The starting design is a 72-residue minibinder of four helices, modelled against a DUF1934 domain-containing protein from Mycoplasmatota. It lies mainly across the target's strands and reaches into the neighbouring loops.

Target sequence: MKINFKSTILAQNTDEPNVIQFTAEVEKTSNEEYQVYDFREPSENIRNRIEISHDQKRINIFAGTVYVELLWQQEAHFTLSVTGPENQLIEMPITSVWNKKEFSENKYSFEYELFAPNGLEQMKLGDYHIVLTIEE

Starting binder sequence: QVKFDLRFLQILANKEAAELFYYKYFGDIKIFEKYMNELIKQIKKSKYDKKLKDNIIKFIKKNLKKIKKKEQ

In the binder's first helix, R7 hydrogen bonds to target N48, while F8 rests against target L80, V82 and M92. Binder F21, Y25, F26, I31 and Y35, from the next two helices, cover the target between T83 and M92. A later binder loop brings K47 and Y48 to the polar patch around target E44. All structures here are computed, and every change in binding is a prediction rather than a measurement.

The first mutant is Y48H. The binder's tyrosine lies against target E41, S43 and E44. Under this replacement, predicted affinity falls steeply. No reliable bound arrangement emerges, so the histidine's contacts are unknown. Its smaller ring may cover this patch less well. The starting design remains the best design so far.

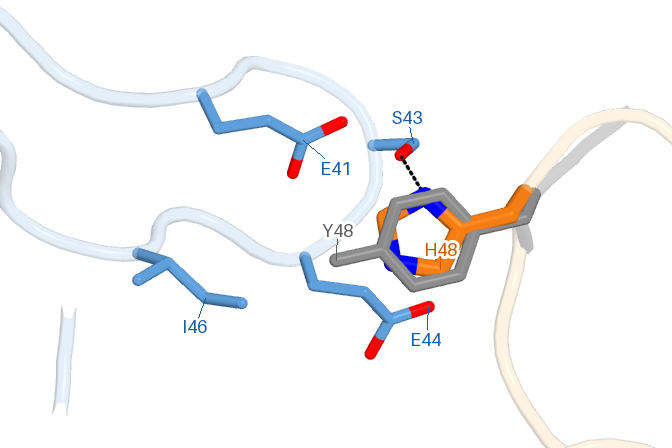
Y48H, with the old side chain in gray, the new one in orange, and target E41, S43, E44 and I46 in blue. The close-ups each come from a single predicted structure, whose polar contacts are dashed; the discussion ignores those that don't recur across predictions.

Next come D28N and N37D together, in a binder loop and the third helix. Neither original residue keeps a steady contact with the target. The calculation suggests essentially unchanged binding. The new residues make no lasting contact either, which probably explains why trading an acid and an amide matters so little. The pair is not kept.

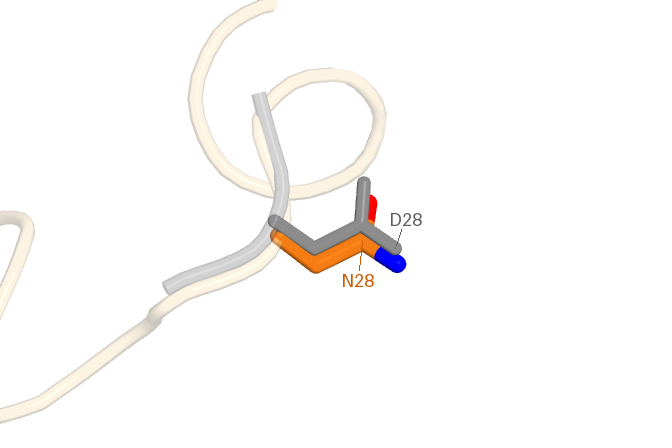
D28N, with no target residue near enough to draw.

Q10L and A13M both alter the first helix. Binder Q10 touches target I9 and N18, and A13 only grazes target A11 and T14. The predicted effect on binding is favorable. L10 keeps the glutamine's partners and adds target I20, while M13 remains peripheral. Binder R7 also gains contact with target I20 and A63. A leucine between two isoleucines is a plausible hydrophobic gain, although neither replacement is tried alone. Both are carried forward in the best design so far.

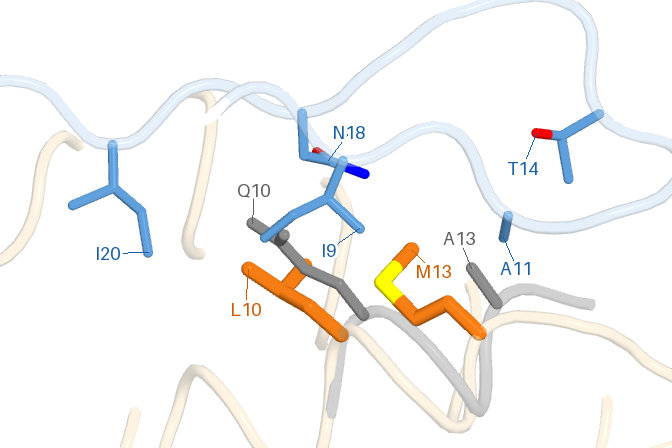
Q10L and A13M near target I9, A11, T14, N18 and I20.

A17I changes an alanine in the second helix that just brushes target M123 and L125. With it, the binder is expected to hold the target less firmly. The isoleucine makes fuller contact with both, but binder R7 loses target I20, and binder D5 loses its hydrogen bond to the backbone of target T65. The extra bulk may shift the neighbouring helix. The alanine stays.

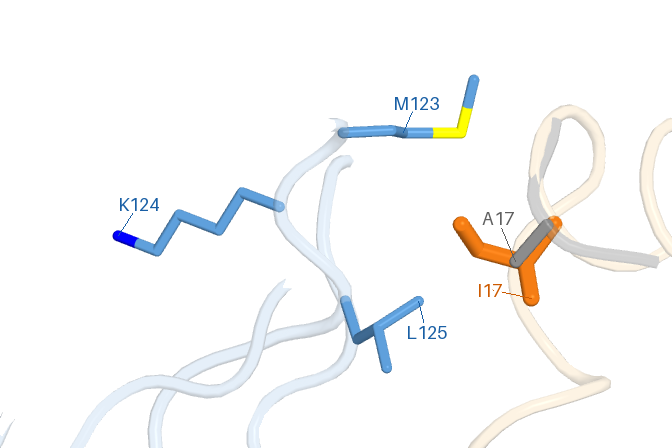
A17I beside target M123, K124 and L125.

The next mutant combines A17L with Y48L. Binder A17 has its light contact with target M123 and L125, while Y48 lies along target E41, S43 and E44 and now also hydrogen bonds to E41. The substitutions greatly reduce predicted affinity, and the binder cannot be placed with confidence. Leucine cannot supply the tyrosine's hydrogen bond, but crowding at position 17 could also contribute. Neither is retained.

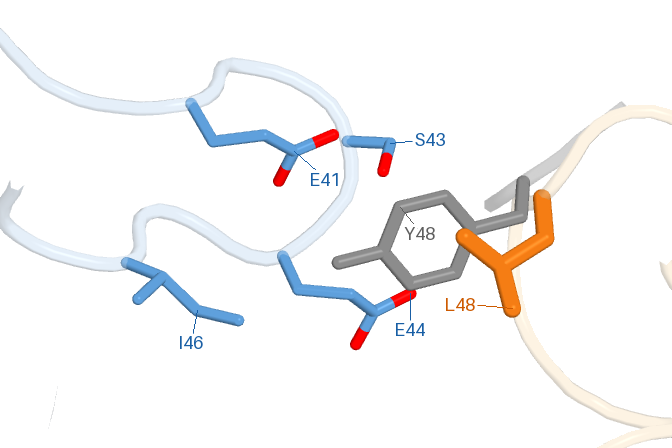
Y48L beside target E41, S43, E44 and I46.

R7I replaces an arginine that touches target F5, I20 and A63, forms a salt bridge with target E41 and hydrogen bonds to target N48. The modelled complex is likely looser than with the best design so far. The isoleucine meets only target V66, and binder L10 loses target I20. Losing the polar bonds may matter in this setting, though it cannot be separated from the shifts nearby. R7 is kept.

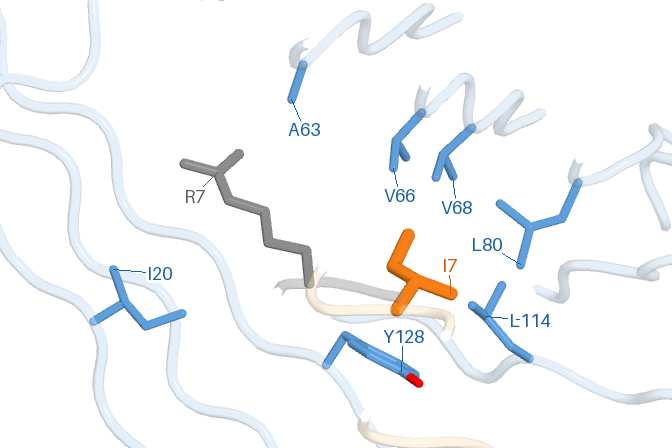
R7I among target I20, A63, V66, V68, L80, L114 and Y128.

Y25F and S46K are made together. Binder Y25 sits against target I90 and M92 and hydrogen bonds to the backbone of target E91, while S46 skims target E44. Under this pair, computed affinity drops sharply. F25, lacking the hydroxyl, keeps only target I90, and binder F8 also loses target M92. K46 forms a salt bridge with target E44, so an attractive new charge pair does not guarantee a better prediction. Either replacement could be responsible, and both are dropped.

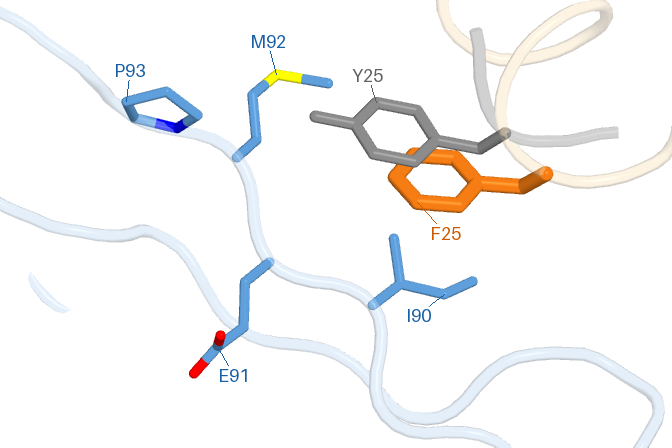
Y25F beside target I90, E91, M92 and P93.

F26W enlarges a binder ring that rests on target P85 and I90. The prediction suggests poorer binding. Tryptophan keeps both partners, but binder F8 loses target M92, and binder Y35 loses its hydrogen bond to the backbone of target T83. The larger ring probably disturbs how its neighbours sit, so phenylalanine stays.

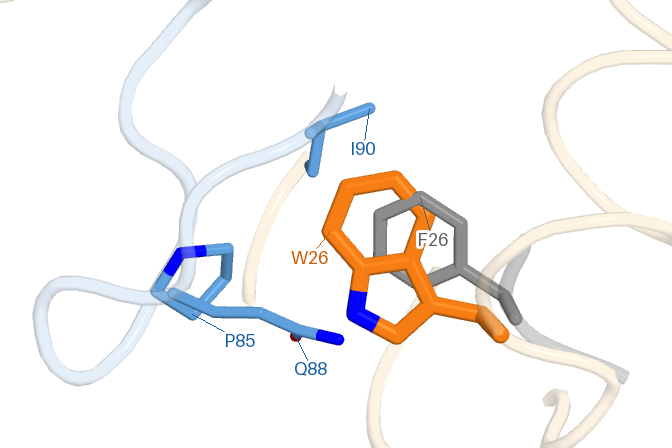
F26W near target P85, Q88 and I90.

S46Y changes the binder's loop serine, which only skims target E44. The computed effect is strongly unfavorable. The tyrosine presses against that glutamate, while binder Y48 loses it, and binder R7 and F8 each give up a contact. Together with the lysine mutant, this suggests that a large side chain at position 46 unsettles the interface. The serine remains.

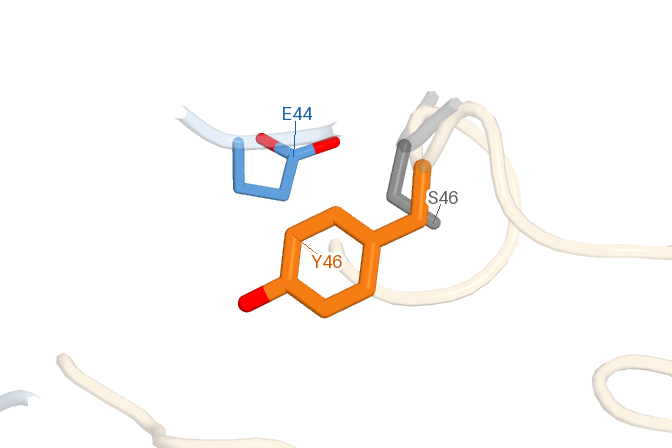
S46Y beside target E44.

N14M alters the loop after the first helix, where the binder's asparagine touches target Q12 and hydrogen bonds to its backbone. With methionine, the binder is predicted to grip the target much less firmly. The new side chain meets target A11 and L125 instead, and binder Y48 loses its hydrogen bond to target E41. Hydrophobic contact seems a poor exchange for an amide that can bond to exposed backbone. N14 is retained.

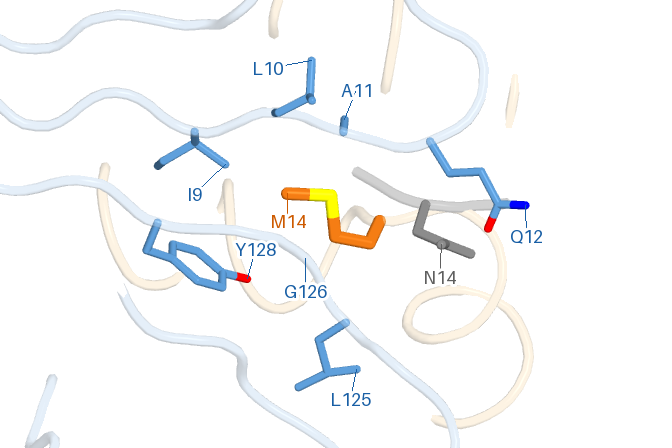
N14M near target A11, Q12, L125 and Y128.

D5A and R7F come as a pair. Binder D5 hydrogen bonds to target T65, including its backbone, and R7 bonds to target E41 and N48 while touching F5, I20 and A63. The substitutions lower predicted affinity. A5 has no steady partner, and F7 occupies a different site, against target V66, V68, L114 and Y128. These contacts apparently do not make up for what is lost, though the cost cannot be divided between the replacements. The pair is set aside.

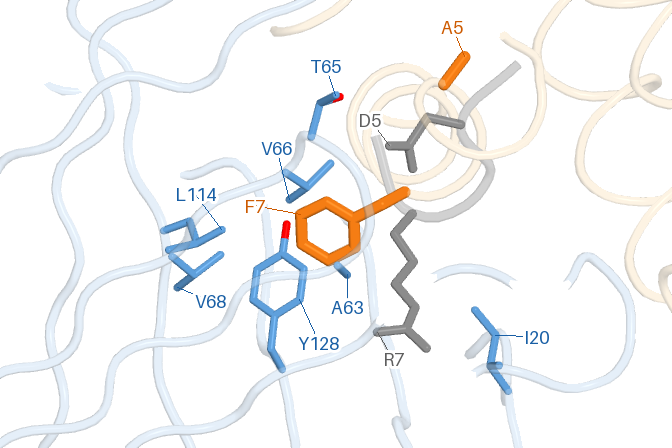
R7F and D5A near target I20, A63, T65, V66, V68, L114 and Y128.

The following mutant carries N14Y and F21N. Binder N14 bonds to the backbone of target Q12, and F21 lies against target I90 and M92. The complex is predicted to be far looser than with the best design so far, and no dependable binding position is found. A ring now replaces an amide at a polar site, and an amide replaces a ring at a hydrophobic one. Either mismatch might suffice, and neither replacement is kept.

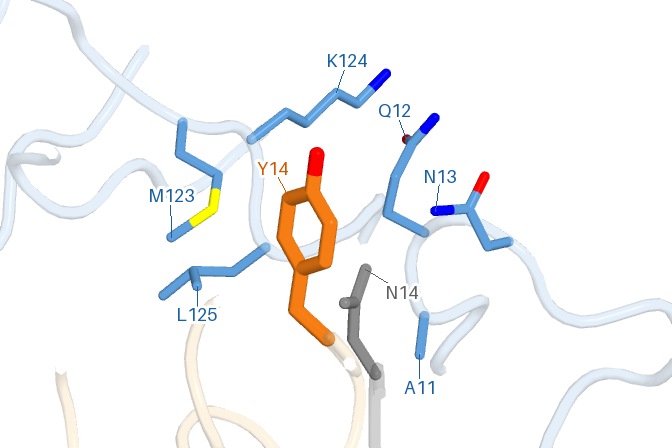
N14Y near target A11, Q12, N13, M123, K124 and L125.

L39N replaces a third-helix leucine that has no steady contact with the target. Under this replacement, predicted affinity rises. The asparagine has no target partner either. Elsewhere, binder I11 moves from target L114 to L125 and binder Y35 regains contact with target T83, while binder D5 and Y25 lose hydrogen bonds to the target backbone. These mixed changes do not explain the gain. The mutant becomes the best design so far.

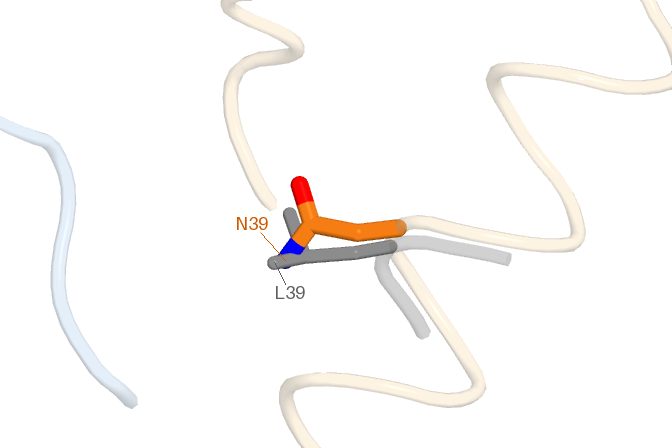
L39N, with no target residue close enough to show.

R7I is now made in the design carrying N39. The arginine again touches target F5, I20 and A63 and bonds to target E41 and N48. This time the calculation suggests about the same binding. The isoleucine has no steady contact, while binder Y35 picks up target P85 and binder F59 picks up target T14. Those contacts may compensate, although F59 made the same gain in the earlier R7I mutant. The arginine's value thus appears to depend on the surrounding design. R7 stays.

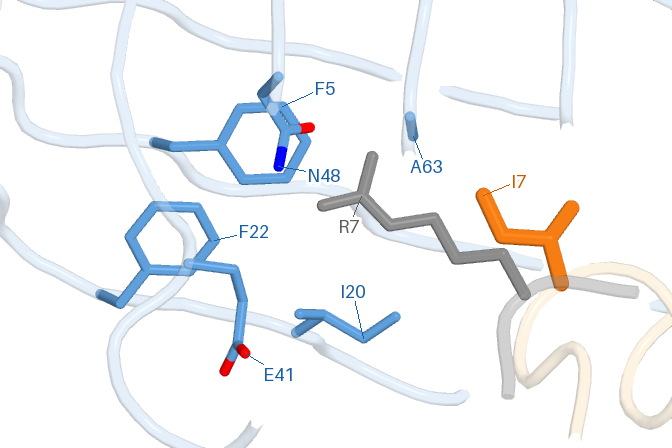
R7I near target F5, I20, F22, E41, N48 and A63.

A17L is next paired with Y48V. Binder A17 lightly touches target M123 and L125, and Y48 spans target E41, S43 and E44, hydrogen bonding to E41. The predicted effect is unfavorable. L17 reaches target M92, M123 and L125, but binder N14 is drawn away from target Q12. V48 merely brushes target S43. Crowding at one position and lost coverage at the other may both contribute, and the pair is discarded.

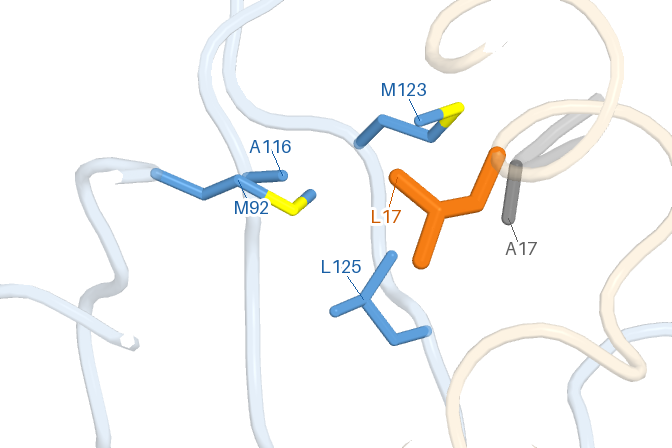
A17L near target M92, A116, M123 and L125.

A18F replaces a second-helix alanine that has no lasting contact with the target. With phenylalanine, the binder is expected to hold the target more firmly. The ring makes no steady target contact itself. However, binder D5 recovers its hydrogen bond to the backbone of target T65, and binder N14 gains target A11 and switches its backbone partner from target Q12 to L125. Any benefit is presumably indirect, perhaps through packing within the binder. This is now the best design so far.

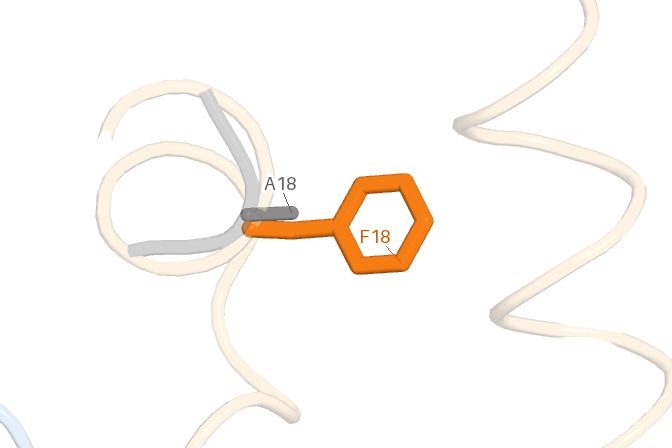
A18F, with no target residue within drawing range.

L10K changes the binder leucine lying against target I9, N18 and I20. The substitution greatly reduces predicted affinity. Lysine keeps those partners and even hydrogen bonds to the backbone of target N18, but binder N14 loses target A11 and its bond to target L125. A charge beside two isoleucines is probably costly, because it must shed water without an opposite charge to meet. The leucine is kept.

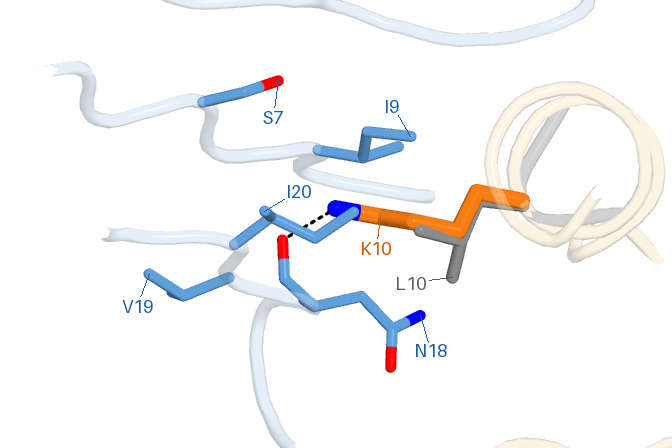
L10K near target S7, I9, N18, V19 and I20.

The best design overall carries Q10L, A13M, L39N and A18F. It is predicted to bind far better than the starting design, and its interface is modelled with confidence.

Final binder sequence: QVKFDLRFLLILMNKEAFELFYYKYFGDIKIFEKYMNENIKQIKKSKYDKKLKDNIIKFIKKNLKKIKKKEQ

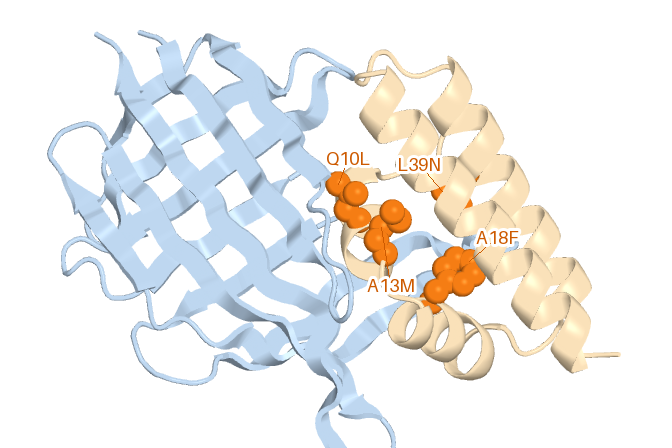
The final complex, with the target in pale blue, the binder in pale orange and the side chains that differ from the start as orange spheres.

For this target, the predictions favor hydrophobic side chains over the strands. Binder L10 suits target I9 and I20, while binder F8, F21, Y25, F26 and Y35 cover the surface from target L80 to M92, although most of these rings were never varied alone. Toward the edges, the predictions favor hydrogen bonding groups: tyrosine at binder position 48 for target E41, and asparagine at 14 for the target backbone. Binder D5 and R7 add polar contacts to target T65, E41 and N48, though the arginine is dispensable in one setting. Away from the interface, F18 and N39 are favored for reasons the contacts leave unclear.

The predictions argue against lysine at binder position 10, a hydrophobic replacement at 14, tryptophan at 26 and smaller side chains at 48. They also favor keeping positions 17 and 46 small, since larger residues there add local contacts but come with losses elsewhere in the interface.